The starting design is a nanobody for which no binding pose is confidently predicted. Its target is a T9SS type A sorting domain-containing protein from Flavobacterium, possibly a single domain of it. All structures and binding outcomes here come from computational prediction, not from experiment.

Target sequence: MSFDVQVAIALSPNPSNGELIKINSNLELDVIELYAVNGQLVQKIEQPTRVGEVYELKNLEKGFYLAKITTGAQSVIKKIIVQ

Starting nanobody: QVQLVESGGGSVQAGGSLRLSCAASGNTFRILSIGWFRQAPGKEREGVAALILIDDYIYYADSVKGRFTVSLDNAKNTVYLQMNSLKPEDTALYYCAAMVIRYLSGSGGFEIEAYWGQGTQVTVSA

Predicted complex (target, then binder):
């Protein structure tokens, strides 16, 4: 995983109440995959829509998630906490 | 690729304590997180606590916060769940699970895979 891509993608709020989490990046993201702590793929967004530099995740239930975010040939892992 | 073995379950009276262990073996350096789940009869499986190895963050479910503590013994590749002030509603089959990264051959890509232990029973009597 590239360290530069890791810094270029920021999620807020985190922790979140789950209604809306914004992914801020000037990168074009190809795929966003959300995995629950049990390894289950909860949501997969291909070619996500960006408004400005913001992508949106909505209506997540309480819990812990790992987001695999892919841009070009690179992927990064981000944690998401919904409480 | 990764094997998880739970131990430490048993029966205890309310207010008691138990310590669960999740011993990991295999390609343990590829583990991203190790978490504890539980399933009571007639209920959905729920997350209890997790250790996120990327930044050493520890997550606890609201129902156990302040009573349960996760710890790691790196030398033994073992994650512990210390359960204090146990209540009858904590009765469940407890599983550990790990999210593991698997790099794809011939590319820079990877997959995330889940590995599960067999489960260990915890029974808390009134």
């Amino acid at each position: 995983m590239s360290f530069d891509v890791q810094v270029a993608i920021a999620l807020s709020p985190n922790p979140s109440n789950g209604e809306l989490i914004k992914i801020n990046s000037n990168l074009e993201l190809d795929v966003i995959e959300l995995y629950a702590v049990n390894g289950q793929l909860v949501q997969k967004i291909e070619q996500p829509t960006r408004v400005g530099e913001v992508y949106e995740l909505k209506n997540l239930e309480k819990g812990f998630y790992l987001a695999k975010i892919t841009t070009g040939a690179q992927s990064v892992i981000k944690k998401i906490i919904v409480q | 690729q990764v094997q998880l073995v739970e131990s430490g379950g048993g029966s205890v009276q309310a207010g008691g304590s138990l310590r669960l262990s999740c011993a990991a073996s295999g390609n343990t350096f590829r583990i991203l997180s190790i978490g504890w789940f539980r399933q009571a009869p007639g209920k959905e499986r729920e997350g209890v606590a997790a250790l996120i190895l990327i930044d050493d963050y520890i997550y606890y479910a609201d129902s156990v916060k302040g009573r349960f503590t996760v710890s790691l013994d790196n030398a033994k590749n073992t994650v512990y769940l210390q359960m204090n002030s146990l209540k009858p509603e904590d009765t469940a089959l407890y599983y550990c699970a790990a999210m593991v990264i698997r790099y794809l051959s011939g590319s820079g890509g990877f997959e995330i895979e889940a590995y599960w232990g067999q489960g260990t029973q915890v029974t808390v009597s009134a």

Residues are numbered sequentially along each chain, not by an antibody scheme. Every substitution is in the nanobody, and each variant is compared with the working design, the best up to that point.

## Positions 108 and 110

Gly108→Ser with Phe110→Asp leaves the ranking about the same. Both substitutions make CDR3 more polar, but the pose remains uncertain, and the starting design stays.

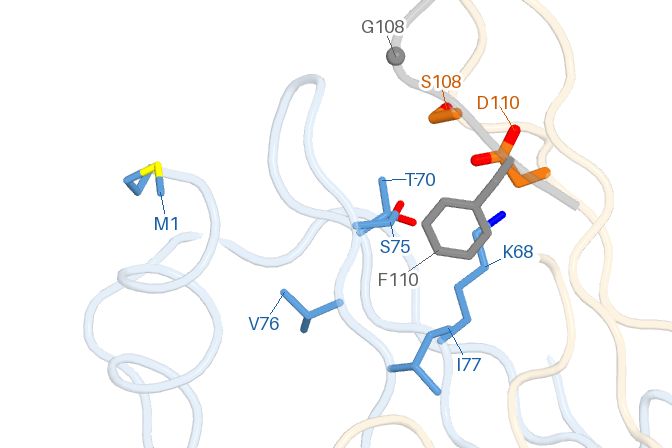
Gly108→Ser and Phe110→Asp near target Lys68, Ser75 and Ile77, with old side chains gray, new ones orange and target residues blue. In every panel, a dashed line is a polar contact in that particular model; the text counts only contacts that most of the models share.

## Position 99

Met99→Arg ranks worse and is dropped. It puts a positive charge in place of a nonpolar CDR3 side chain, but neither design has a reliable pose to explain the result.

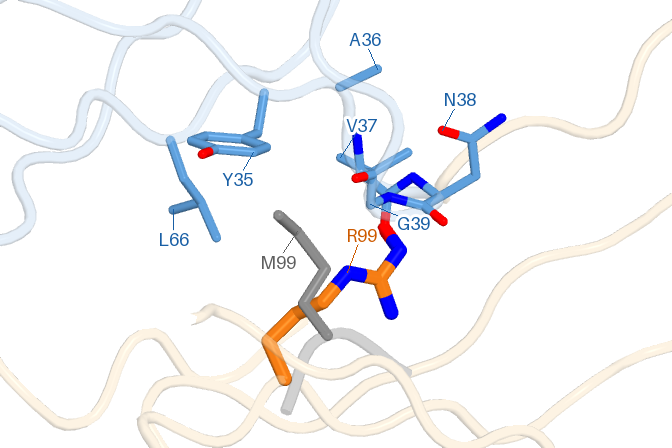
Met99→Arg with target Tyr35, Val37 and Leu66.

## Positions 57 and 110

Tyr57→Asn with Phe110→Pro gives a poorer predicted binder and is not kept. Aromatic rings are lost from CDR2 and CDR3, and with the pose still unsettled, their effects cannot be separated.

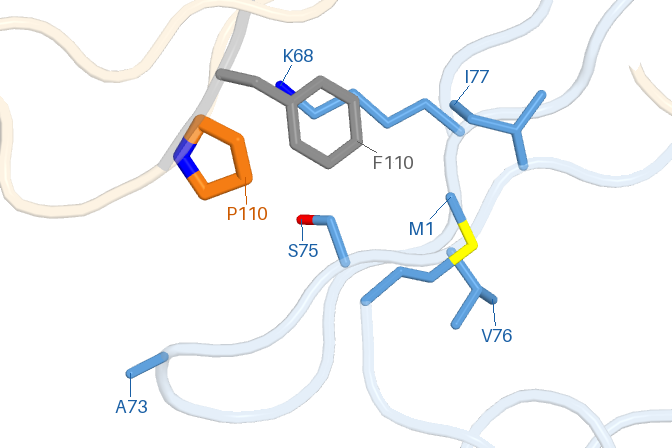
Phe110→Pro with target Lys68, Ser75 and Ile77.

## Position 50

Ala50→Trp ranks better and enters the working design. The nanobody now has a credible pose, with this CDR2 tryptophan against target Val37. The large ring probably supplies a hydrophobic anchor that alanine is too small to offer.

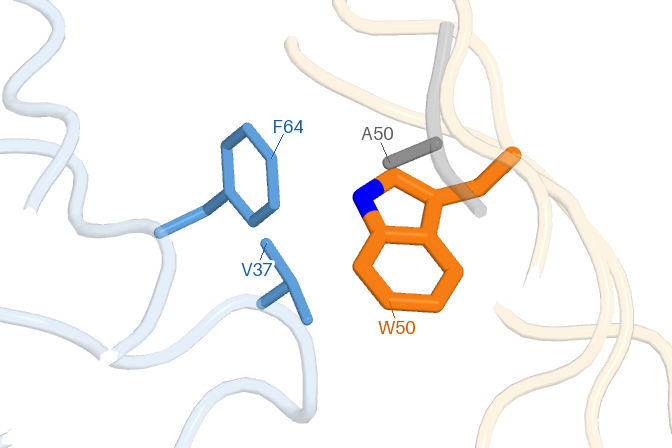
Ala50→Trp with target Val37 and Phe64.

## Positions 32 and 57

Leu32→Ile with Tyr57→Ile is computed to be unfavorable and is discarded. In the working design, CDR1 Leu32 rests on target Leu66 and Ile77, while Tyr57 lies against target Phe64 and Ile81. The variant has no dependable pose. Both replacements are hydrophobic, so shape may matter at one or both sites.

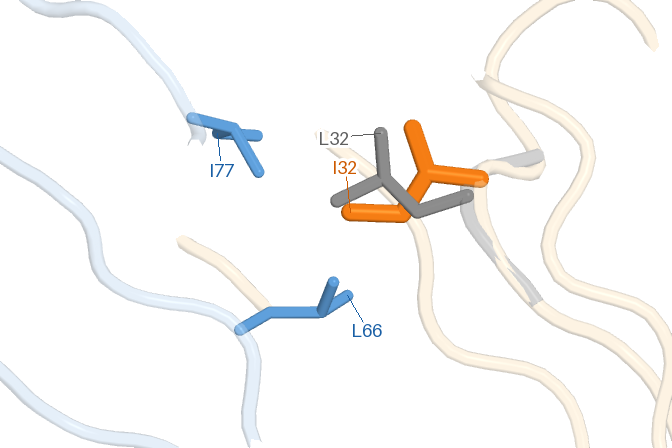
Leu32→Ile with target Leu66 and Ile77.

## Positions 33 and 109

Ser33→Thr with Gly109→Arg is predicted to strengthen binding, and both are carried forward. In CDR1, Ser33 only grazes target Val37, and threonine adds a light touch on Leu66.

In CDR3, Gly109 has no lasting contact. Arginine forms a salt bridge with target Asp30, lies along Thr70, Ala73 and Gln74, and hydrogen-bonds to the backbone of Gly72. The backbone of nanobody residue 109 also pairs with target Ala73, and that of Gly108 with Ala73 and Ser75. This network suggests that CDR3 becomes anchored, although neither substitution is tested alone.

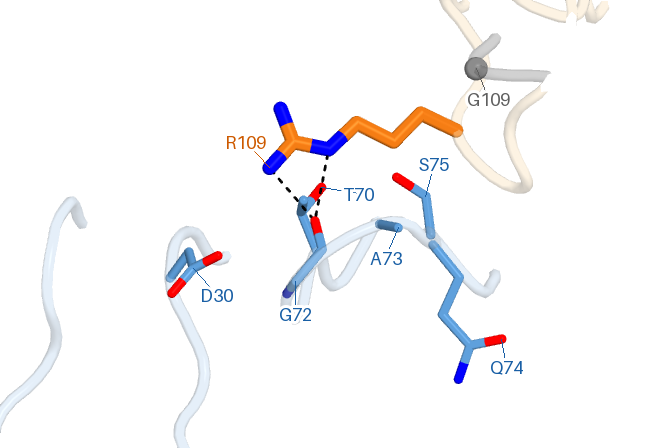
Gly109→Arg with target Asp30, Thr70, Gly72 and Ala73.

## Position 112

Ile112→Asp ranks far worse and is rejected. The CDR3 isoleucine sits against target Tyr35, Lys68 and Ile77, whereas the variant cannot be placed with confidence. Despite the nearby lysine, a carboxylate seems a poor replacement for this nonpolar packing.

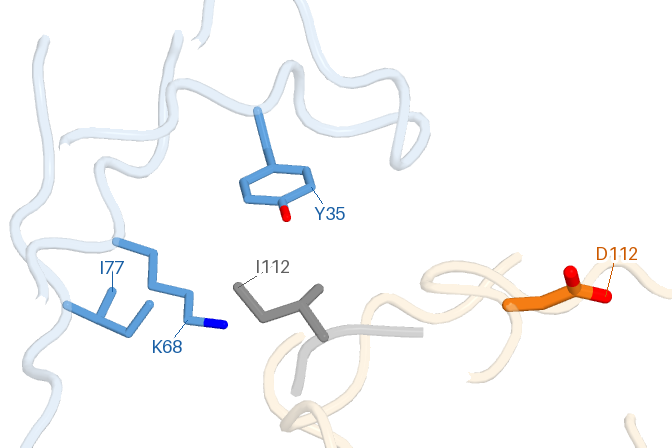
Ile112→Asp, laid onto the earlier design's pose, with target Tyr35, Lys68 and Ile77.

## Positions 54 and 108

Ile54→Val with Gly108→Pro is predicted to weaken binding, so the working design stands. Shortening CDR2 residue 54 removes a marginal contact with target Ile77. Pro108 meets target Gln74 but loses glycine's backbone hydrogen bonds, and Arg109 loses its links to target Asp30, Thr70 and Gly72. Proline is rigid and lacks an amide hydrogen, so it may distort the loop, though its effect is not isolated.

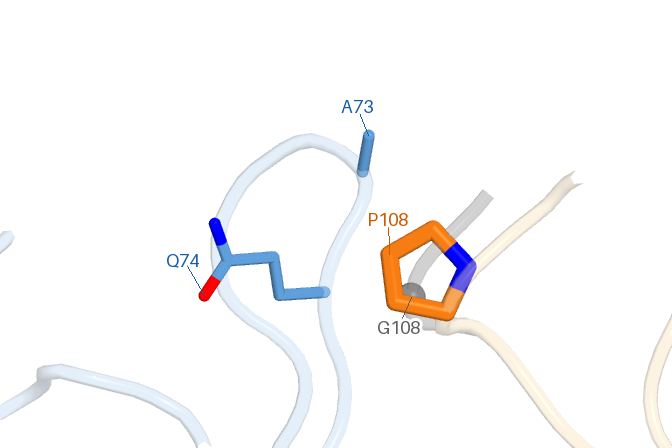
Gly108→Pro with target Ala73 and Gln74.

## Position 108

Gly108→Val ranks about level and is not adopted. Valine merely brushes target Ala73, and the backbone bonds of residue 108 disappear. Arg109 also loses its salt bridge to target Asp30, its contact with Thr70 and its backbone bond to Ala73. These losses do not explain the unchanged ranking, and they caution against treating those bonds as essential.

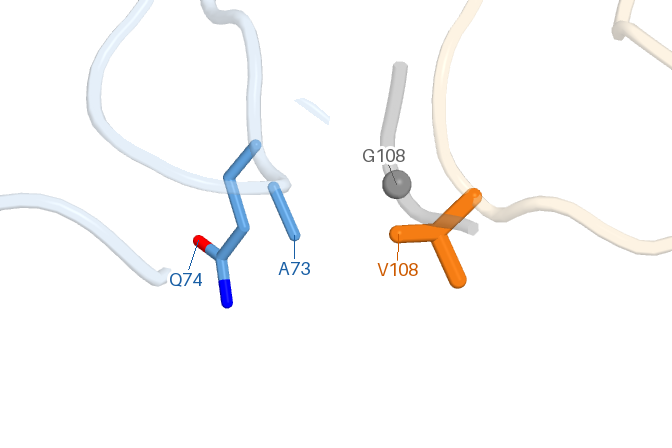
Gly108→Val with target Ala73 and Gln74.

## Positions 52 and 59

Ile52→Phe with Tyr59→Phe yields a better predicted binder, which becomes the working design. Ile52 reaches only target Phe64, whereas phenylalanine spreads across Val37, Phe64, Leu66 and Lys79. Tyr59 has no persistent contact, but Phe59, lacking the hydroxyl, settles against target Phe64. Together, the CDR2 rings appear to cover this hydrophobic surface more fully.

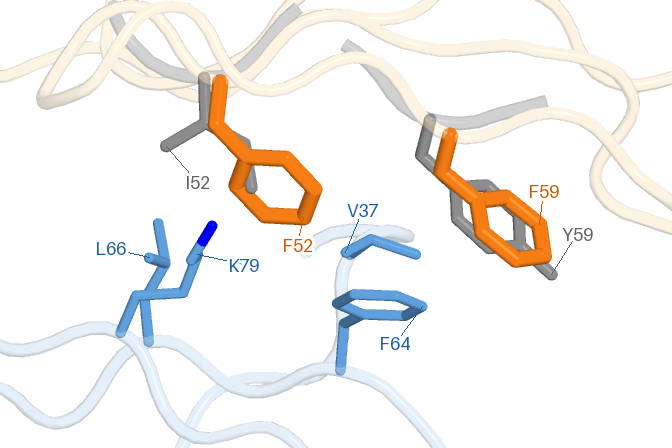
Ile52→Phe and Tyr59→Phe with target Val37, Phe64, Leu66 and Lys79.

## Position 54

Ile54→Gln is computed to be favorable and is retained. It exchanges packing against target Lys79 for a hydrogen bond to the backbone of Ile77, a plausible role for an amide beside a strand. Nearby, Phe52 gains target Ile77 and Tyr57 gains Ile81, while Phe52, Asp55 and Phe59 lose packing with target Val37, Lys79 and Phe64, respectively. The benefit may reflect this shift as well as the new bond.

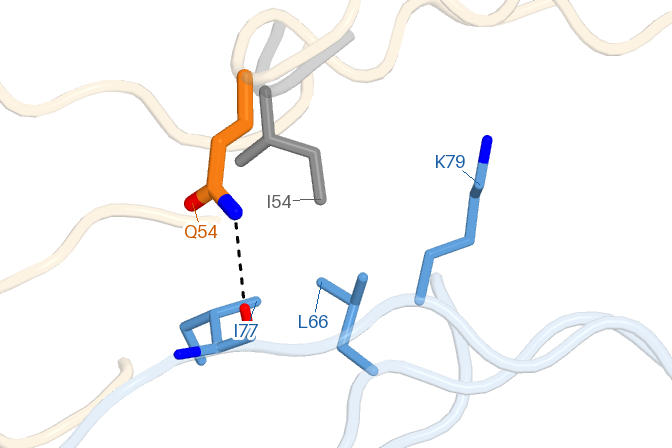
Ile54→Gln with target Leu66, Ile77 and Lys79.

## Position 52

Reverting with Phe52→Ile ranks far worse, so phenylalanine stays. The ring spans target Phe64, Leu66, Ile77 and Lys79, but isoleucine holds only Phe64. Met99 also parts from target Tyr35, and Ile112 from Ile77. This single substitution shows the importance of Phe52, probably because its breadth is needed to cover the patch.

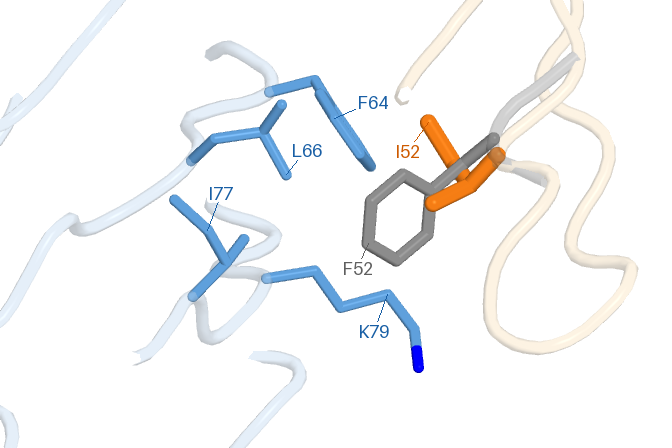
Phe52→Ile with target Phe64, Leu66, Ile77 and Lys79.

## Positions 55 and 109

Asp55→Glu with Arg109→Lys makes a much poorer predicted binder and is set aside. In CDR2, Glu55 keeps aspartate's salt bridge to target Lys79 and adds packing there, but Phe52 and Gln54 both lose target Ile77. Of arginine's network, Lys109 retains only packing against target Ala73. Both charges are conserved, so side-chain length or hydrogen-bond geometry is the likely issue, at either site or both.

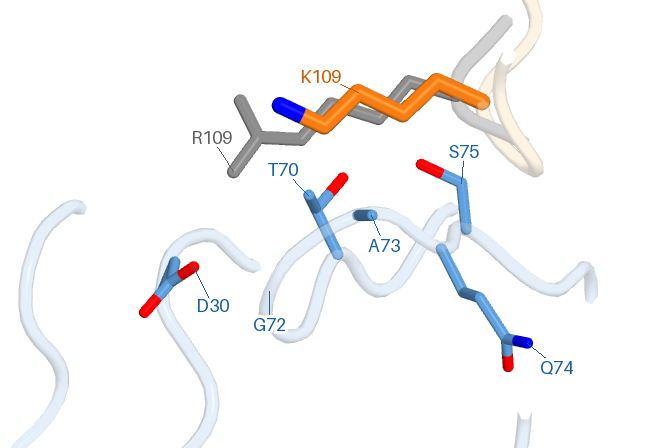
Arg109→Lys with target Asp30, Thr70, Gly72 and Ala73.

## Position 99 revisited

Met99→Leu ranks better and joins the working design. Methionine contacts target Tyr35, Val37, Gly39 and Leu66, while leucine keeps only Val37 and Gly39. Thr33 now sits firmly against target Leu66 and Phe59 regains Phe64, though Ile112 loses Lys68 and Ile77. The contacts give no clear explanation, but the shorter side chain may let other residues seat better.

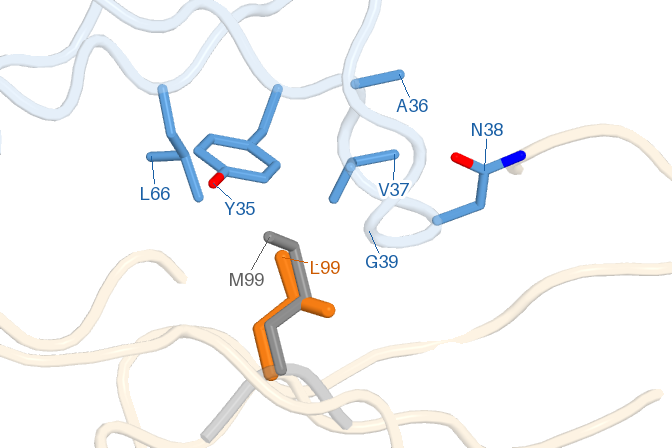
Met99→Leu with target Tyr35, Val37, Gly39 and Leu66.

## Position 32

Leu32→Asp is computed to be strongly unfavorable and is not kept. Aspartate forms a salt bridge with target Lys79 but gives up leucine's packing on Leu66 and Ile77. Thr33 loses target Leu66, and Phe52 loses Leu66 and Ile77, although Ile101 picks up Ile77. The ion pair apparently cannot compensate for the disturbed hydrophobic cluster.

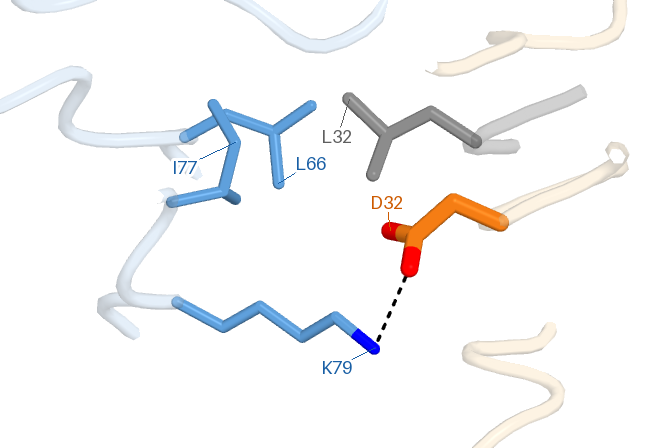
Leu32→Asp with target Leu66, Ile77 and Lys79.

## Position 57

Tyr57→Arg leaves predicted binding essentially unchanged, and tyrosine is kept. The tyrosine lies against target Phe64, Lys79 and Ile81, whereas arginine finds no stable partner. Phe59 takes over the contacts with target Lys79 and Ile81, which may offset the loss.

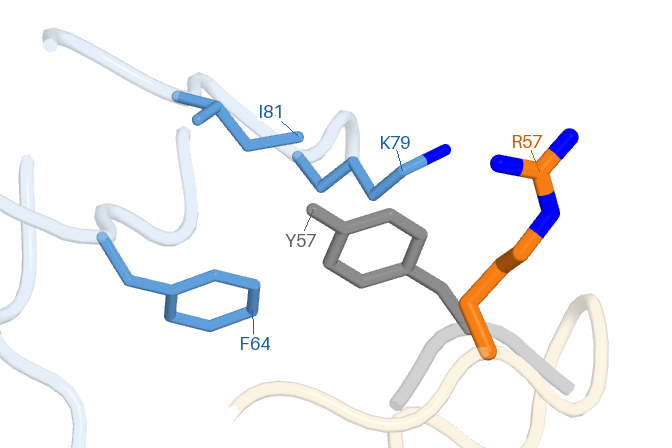
Tyr57→Arg with target Phe64, Lys79 and Ile81.

## Positions 99 and 112

Leu99→Asp with Ile112→Lys is predicted to weaken binding greatly and is rejected. Leu99 contacts target Val37 and Gly39, and Ile112 contacts Tyr35. With both charged, no reliable pose remains. Their shares are unknown, but the result agrees with the earlier charged substitutions at each position.

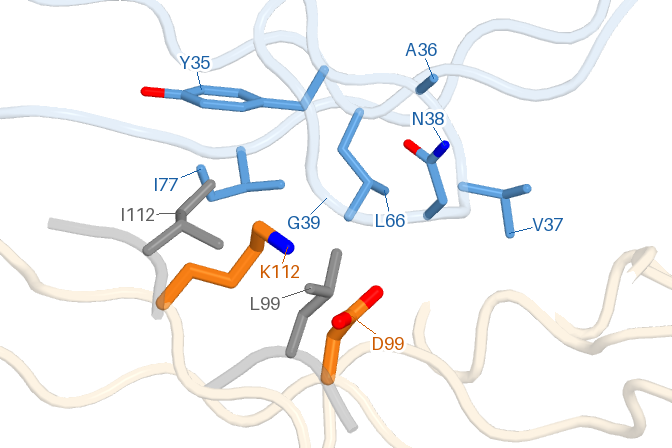
Leu99→Asp and Ile112→Lys with target Tyr35, Val37, Gly39 and Ile77.

## The final design

The best design is the one reached with Met99→Leu, which also carries Ser33→Thr, Ala50→Trp, Ile52→Phe, Ile54→Gln, Tyr59→Phe and Gly109→Arg. It ranks far better than the start, and its predicted interface is confident.

Final nanobody: QVQLVESGGGSVQAGGSLRLSCAASGNTFRILTIGWFRQAPGKEREGVAWLFLQDDYIFYADSVKGRFTVSLDNAKNTVYLQMNSLKPEDTALYYCAALVIRYLSGSGRFEIEAYWGQGTQVTVSA

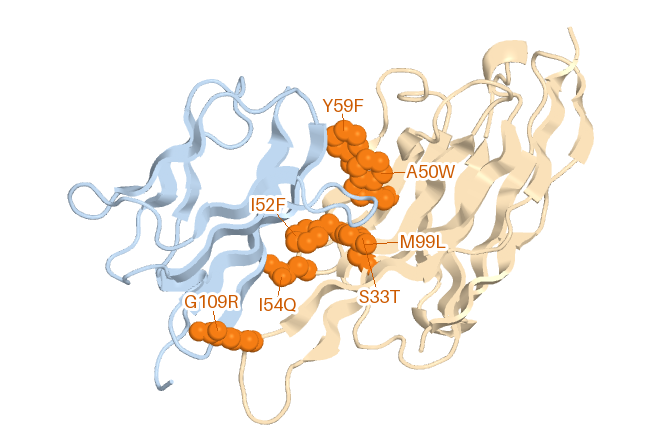
The final complex, with the target pale blue, the nanobody pale orange and side chains that differ from the start as orange spheres.

## What the target wants

The predictions favor hydrophobic coverage of the target's strand residues Phe64, Leu66 and Ile77 and its loop residue Val37. On the nanobody, this calls for large aromatics at 50 and 52 and nonpolar side chains at 32, 99 and 112, with leucine preferred to methionine at 99. Thr33 and Phe59 extend the coverage, while Tyr57 appears replaceable. Phe110 lies over target Lys68 and Ser75 to Ile77, and framework Phe37 and Trp116 meet target Asn38.

Around this core, the predictions favor polar groups with suitable reach. Gln54 bonds to the target backbone at Ile77, and Arg109 engages target Asp30 and the Gly72–Ala73 loop. Nanobody Asp55, Asp62 and Glu111 pair with target Lys79, Lys62 and Lys68, respectively, although these salt bridges are not tested individually.

The predictions argue against charge at nanobody positions 32, 99 and 112, and against shrinking Phe52 to isoleucine. Proline at 108 and the conservative Glu55 and Lys109 also warrant caution, though each is seen only alongside another substitution.